Side-chain swaps in a minibinder against a Holliday junction resolvase

The surface we are looking at is made of two helices, an exposed strand edge and a connecting loop. It belongs to a Holliday junction resolvase from Micrococcales, and a 70-residue minibinder covers it with one helix and part of a sheet.

Here is the target: MSNPSKAKGTAAETALLRYAHQNGFPHADRQPLRGNRDQGDLALCPGVVVEVKNHAGLPALGQPSAAVLEQWMNQTEVERTNARAAIGLLVVKRKGTTDPGRWFAYLPLAALTVLVTFEQPSHPMADSAPVCMAVRDFLTVLRGHGYGEPLAVA

And here is the starting binder: MSEREKYFEEMVKRLEKIAKILREERGIEDVELERSPDSGAVRFRLGDTWLEIRVVLVGDTPFIEFRILN

Predicted structure:
């Protein structure tokens, strides 16, 4: 089953993988074919799965609509759960740039809070509000918390 | 207080809870809270890096961004 939208999605996945390889995640790879369709598009590193969307809407504009973002965030959460991952990341490709580090990445607020604190709060935050960040910033935070590998000194 | 203002206020309260966690459970001394009529933010420092979680209203919808500031 092949069509132009699938070809664009595959290209976005390849670009993100290459970016990840160059930015401290040398073992990032596509999720295995067949039995892993519901586990996201990429495994960034152990415990972190990624769903990649190529936003077909307005070029170089802001985020997807609230309704579309909710749909994609829900899909990503299902995939995270199926993969038994600690983190499910939604990445939305931006038109007008070839730099995947500038693409949008999304996590639920609760997941971001756990990530930056290293701690489950004593009072859980059941907060699924999406938090938008640059892919570059997400990778930087992940490396700071022991995921992936340190970058070589420039 | 309108439902939009109440919802925005609830989101800002979530950032205040995050700030409390950062100070009390992580022991982070450099934690700042910002409040304005149309946004709220928590900023904090890990090592030499400043991080920000910010809530703004875009129309009736709160919008949350995370940034590395430096």
């Amino acid at each position: 089953m092949s069509n132009p939208s699938k070809a664009k999605g595959t290209a976005a996945e390849t670009a993100l993988l290459r970016y990840a390889h160059q930015n401290g995640f040398p073992h990032a790879d596509r999720q295995p074919l067949r039995g892993n369709r519901d586990q996201g598009d990429l495994a960034l590193c152990p415990g972190v799965v990624v769903e990649v969307k190529n936003h077909a809407g307005l070029p170089a504009l802001g985020q997807p609509s609230a309704a579309v973002l909710e749909q994609w965030m829900n899909q990503t959460e299902v995939e995270r759960t199926n993969a038994r991952a600690a983190i499910g990341l939604l990445v939305v490709k931006r038109k007008g740039t070839t730099d995947p580090g500038r693409w949008f990445a999304y996590l639920p607020l609760a997941a971001l809070t756990v990530l930056v604190t290293f701690e489950q709060p004593s009072h859980p935050m059941a907060d699924s509000a999406p938090v938008c960040m640059a892919v570059r910033d997400f990778l930087t935070v992940l490396r700071g918390h022991g995921y992936g590998e340190p970058l070589a000194v420039a | 207080m309108s439902e939009r203002e109440k919802y925005f206020e609830e989101m800002v309260k979530r950032l205040e809870k995050i700030a409390k966690i950062l100070r009390e459970e992580r022991g982070i001394e450099d934690v700042e809270l910002e409040r304005s009529p149309d946004s709220g933010a928590v900023r904090f420092r890990l090592g030499d890096t400043w991080l920000e979680i910010r809530v703004v209203l875009v129309g009736d919808t709160p919008f949350i961004e995370f940034r590395i500031l430096n």

Every structure I describe is modeled, and every verdict on binding is a prediction drawn from those models, with nothing measured.

At the start, the binder's fourth strand pairs with the target's strand at C132, while its helix lies across target L109, T117 and the loop beyond. Each mutant is made from the best design so far, which I call the template, and is judged against it.

1. Our calculations indicate that F66W strongly disfavors complex formation. In the template, F66 on the fourth strand nestles among target L112, M133 and V141, and its backbone hydrogen-bonds to C132. With tryptophan, the binder cannot be placed reliably, which suggests that the double ring is too big for this hydrophobic pocket.

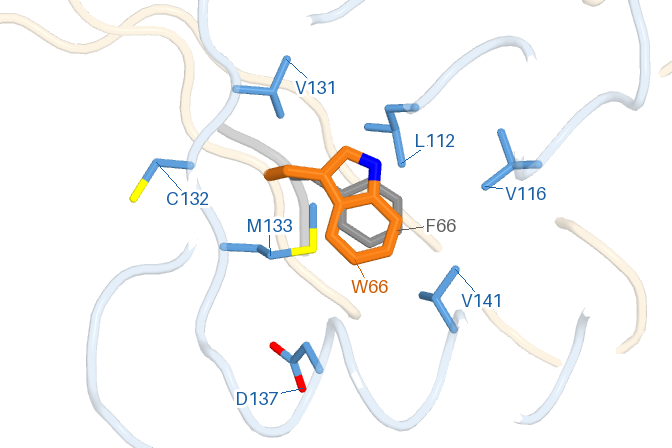
F66W, with the old side chain gray, the new one orange, and target residues including L112, M133 and V141 blue. Each close-up shows one of several predicted models, with close polar atoms joined by dashes; only those that persist from model to model count as bonds in the text.

2. We next examine binding for V31I, and the predicted result is parity with the template. Neither side chain at this first-strand position keeps hold of the target. Binder E25 picks up contacts with target P121 and S122, to no clear benefit, so valine stays.

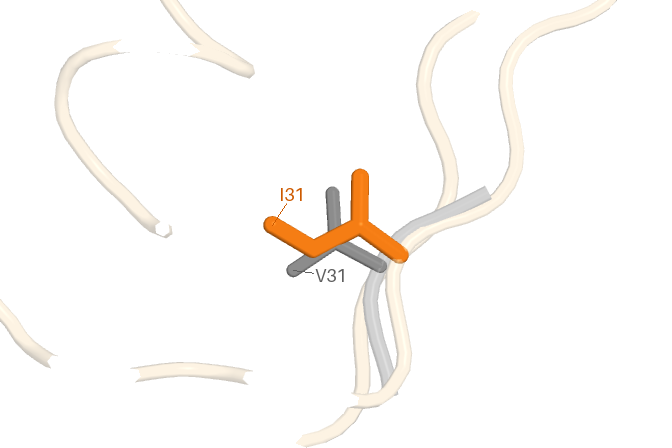
V31I, with no target residue near enough to draw.

3. The mutant F66H is classified as sharply reducing predicted affinity. No dependable bound arrangement emerges. Histidine is smaller and more polar than phenylalanine, so it is probably a poor partner for target L112, M133 and V141, despite having a ring.

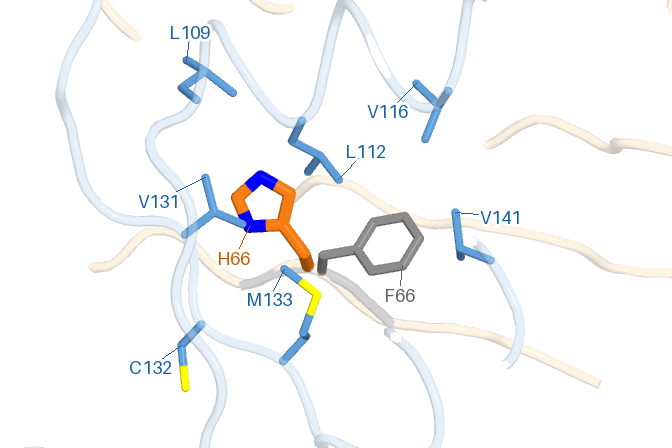
F66H laid onto the template's pose, near target L112, M133 and V141.

4. The calculations indicate that R14Q + D38N favors complex formation, and this becomes the template. On the binder's helix, Q14 stays against target L109 but gives up arginine's salt bridge to D127. Loop position 38 has no lasting contact in either form. The binder also shifts: its I18 moves from target L109 to T113, its I21 reaches E119, and its E10 replaces K17 against M125. The new seating may outweigh the lost salt bridge, but we cannot credit either swap alone.

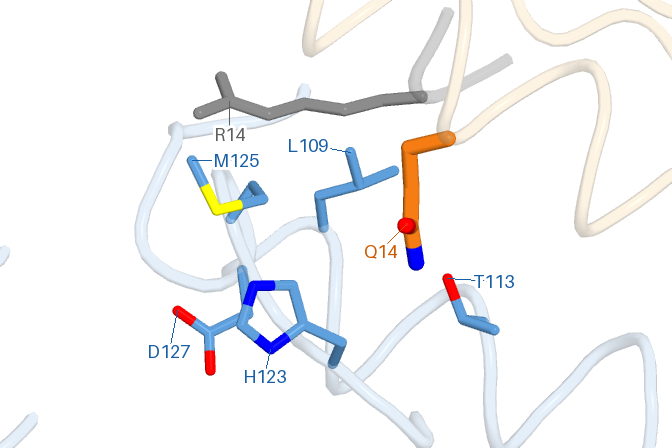
R14Q beside target L109, T113 and D127.

5. When we examine binding for R26Y, the prediction is a large loss. R26, at the end of the binder's helix, hydrogen-bonds to the backbone of target V116 and lies along T117 and F118. The tyrosine mutant finds no convincing placement. Presumably a rigid ring cannot reproduce the way arginine reaches that backbone.

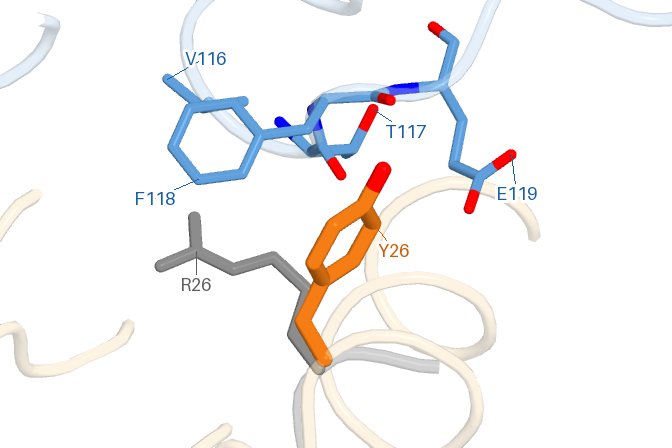
R26Y laid onto the template's pose, near target V116, T117 and F118.

6. The mutant K17Y is classified as affinity-enhancing in the model, and we carry it forward. Lysine at this helix position only grazes target S122 and H123. Tyrosine rests against P121 and S122 and hydrogen-bonds to the backbone of Q120. Aromatic rings sit well on proline, which may explain the gain. Nearby, binder M11 now meets target M125, and binder Q14 meets A126.

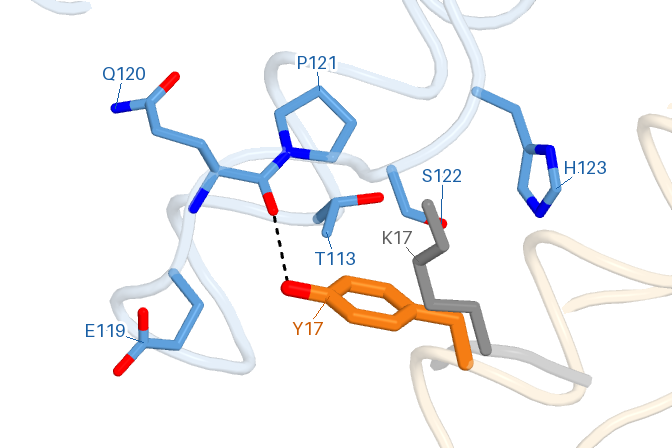
K17Y beside target Q120, P121, S122 and H123.

7. By our calculations, D60N is neutral toward complex formation. This binder loop residue makes no persistent contact with or without its charge, and the template is unchanged.

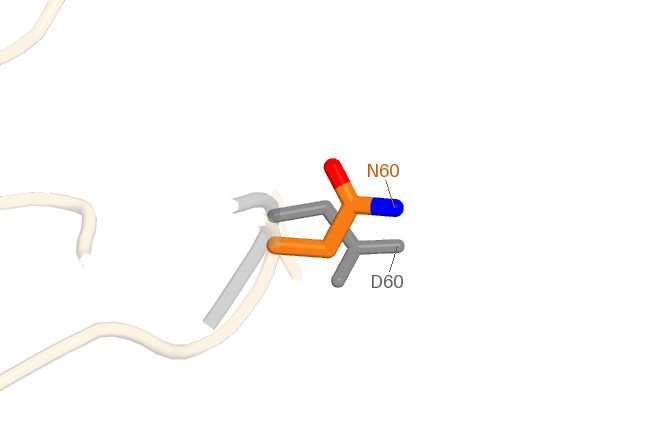
D60N, with no target residue within drawing range.

8. For Y17H, modeled binding shows a loss relative to the template. Histidine still touches target S122, but the P121 contact and the hydrogen bond to Q120 disappear, and binder M11 leaves target M125. A new backbone hydrogen bond between binder K13 and target H123 apparently does not compensate. The shorter ring seems unable to span the loop as tyrosine does.

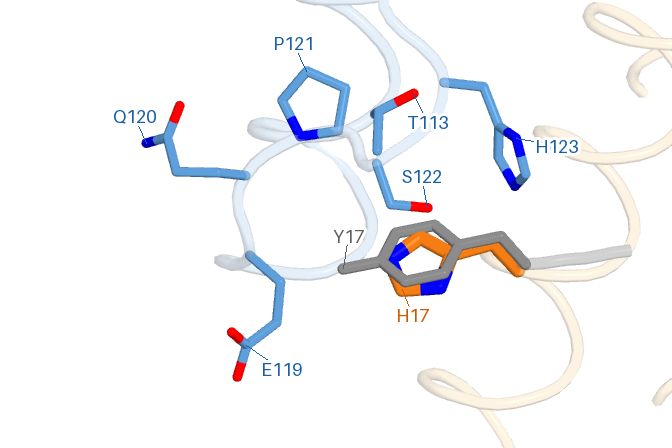
Y17H beside target Q120, P121 and S122.

9. The mutant I18S + I53F falls in the strongly affinity-reducing class, by prediction. On the helix, I18 leans on target T113 and T117, whereas serine offers just a hydrogen bond to T113. On the third strand, F53 keeps target L112 and adds L109 and V131. The binder shifts, and its Y7 and E10 let go of target M125, with E10 also losing a hydrogen bond to H123. Lost nonpolar bulk at 18, crowding at 53, or both could be responsible.

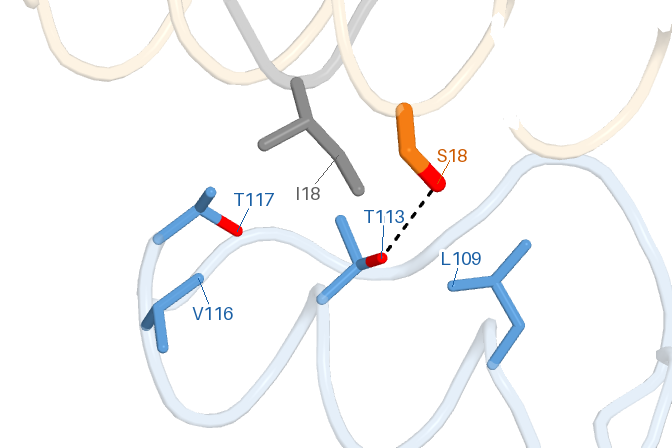
I18S among target L109, T113, V116 and T117.

10. Our calculations have F66I + I68M strongly disfavoring the complex. I66 touches target L112, V131 and M133, but loses V141 and the backbone bond to C132. Further along the strand, M68 keeps target T140 and loses D137, backbone hydrogen bond included. Both replacements are hydrophobic, so I infer that this strand also needs the proper shapes, though the two effects are not separated.

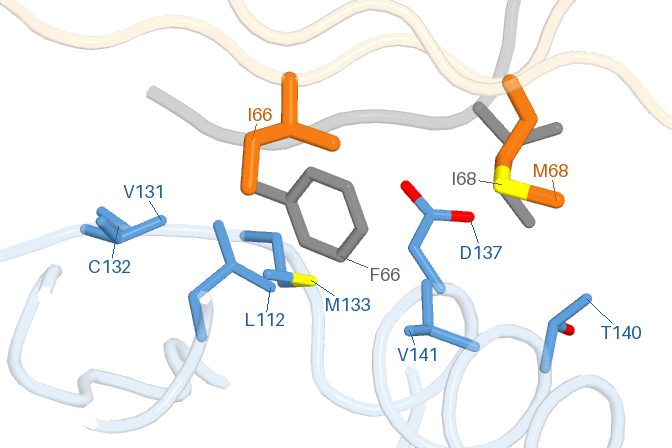
F66I + I68M near target L112, C132, M133, D137 and T140.

11. Turning to L22Y, we find a large loss in predicted binding. Leucine on the binder's helix contacts target T117, while tyrosine meets V116 instead. Earlier in the helix, Y7 loses target M125, E10 loses its bond to H123, and Q14 trades A126 for M125. The larger ring may be disturbing how the whole helix sits.

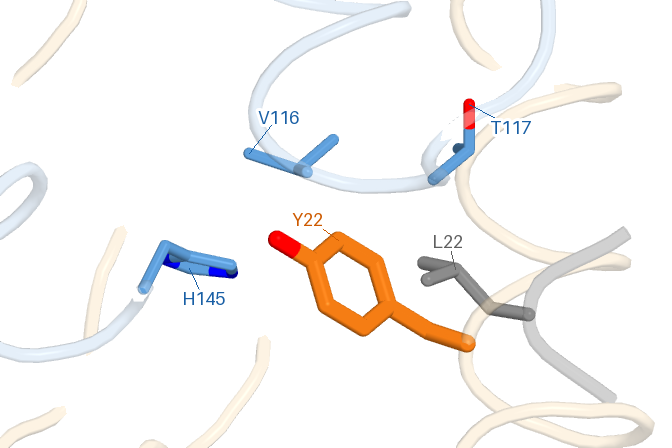
L22Y near target V116, T117 and H145.

12. The mutant F66T + I68H is classed as greatly reducing computed affinity. T66 retains the backbone bond to target C132 and touches M133, but no longer reaches L112 or V141. H68 merely brushes D137, and binder F44 comes off target V116. Either swap could contribute, but pairing with C132 appears insufficient without the surrounding side-chain contacts.

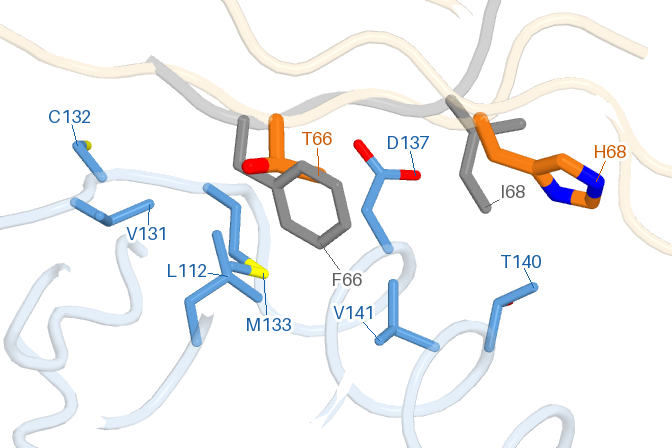
F66T + I68H near target L112, C132, M133, D137 and V141.

13. The calculations show M11I favoring complex formation, so it joins the template. Methionine at this helix position touches target M125. Isoleucine instead settles against A126 and A129, while binder Q14 gives up A126. A compact, branched side chain plausibly suits the shallow surface these alanines offer.

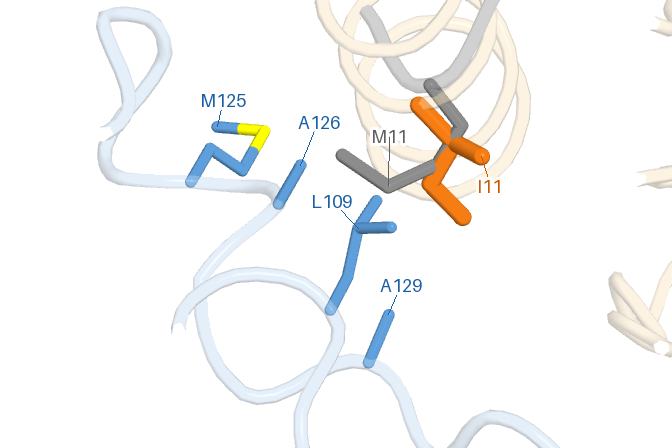
M11I beside target M125, A126 and A129.

14. Predicted binding for I64L comes out level with the template. On the fourth strand, leucine preserves the contact with target V131 and the backbone bond to C132, and adds L109 and A129. Touching more residues brings no evident advantage here, and we keep isoleucine.

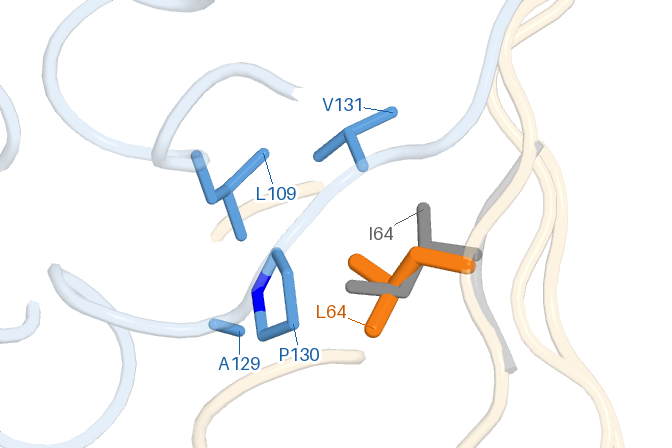
I64L near target L109, A129 and V131.

15. For the mutant I11L + Q14N, the predicted classification is affinity-reducing. L11 holds target A126 but loses A129. In the current template, Q14 touches target L109 and P121 and hydrogen-bonds to T113 and the backbone of S122 and H123. Asparagine, a carbon shorter, touches L109 and A126 and makes none of those bonds. Binder Y7, K13 and Y17 lose contacts too. Shorter reach at 14 is a reasonable explanation, but the swap at 11 may share the blame.

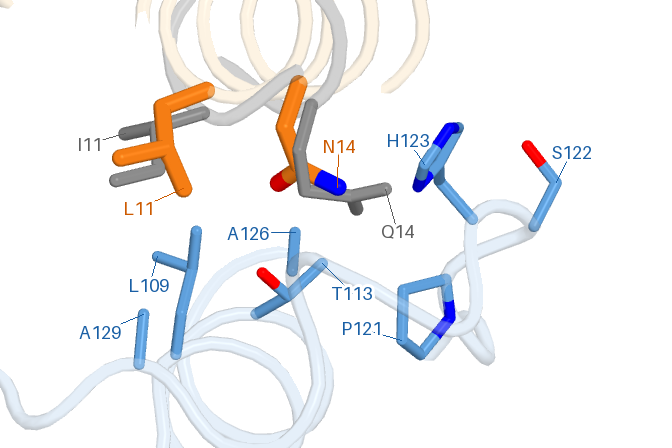
I11L + Q14N near target T113, S122, H123, A126 and A129.

16. Our calculations find F63E neutral toward complex formation. F63, on the fourth strand, lies against target Q63 and C132, while glutamate makes no sustained contact. Binder R26 gains a hydrogen bond to target H145. Either the ring contributes little or that bond offsets its loss, and the template stands.

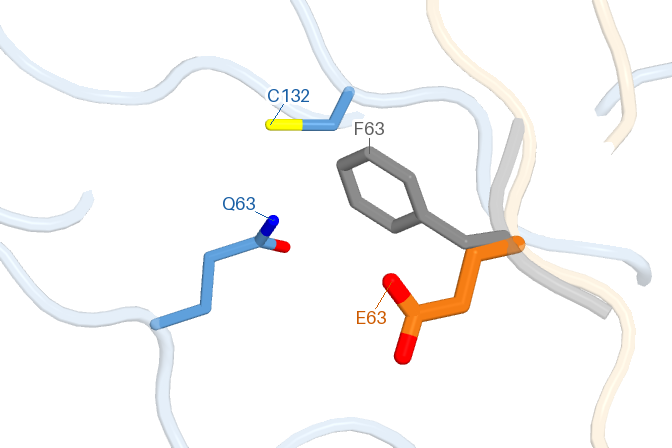
F63E beside target Q63 and C132.

The best design overall is therefore mutant 13, which carries M11I + R14Q + K17Y + D38N. It is predicted to bind far better than the starting binder, and its interface is modeled with confidence.

Its sequence is: MSEREKYFEEIVKQLEYIAKILREERGIEDVELERSPNSGAVRFRLGDTWLEIRVVLVGDTPFIEFRILN

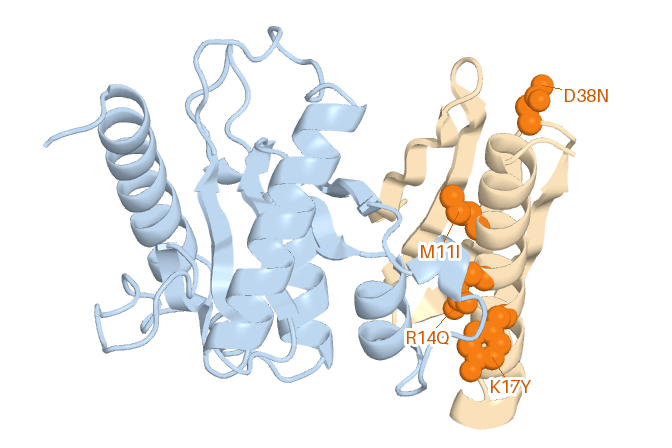
The whole final complex, with the target pale blue, the binder pale orange, and the side chains changed by M11I + R14Q + K17Y + D38N as orange spheres.

So what does this target want? Along its strand edge, the predictions favor backbone pairing with C132 and a phenylalanine at binder position 66, filling the pocket of target L112, M133 and V141. Binder position 64 takes isoleucine or leucine, and 63 can do without its ring. Isoleucine remains the safer choice at 18, 53 and 68, although each is changed only in a double mutant.

On the binder's helix, the predictions favor isoleucine at 11 against the target's alanines, and side chains that can reach the target's backbone: tyrosine at 17, arginine at 26 and, on evidence from paired swaps only, glutamine at 14. They argue against larger, smaller or more polar residues at 66, against histidine at 17, and against tyrosine at 22 or 26. Conservative swaps away from the interface, as at 31 and 60, are expected to change little.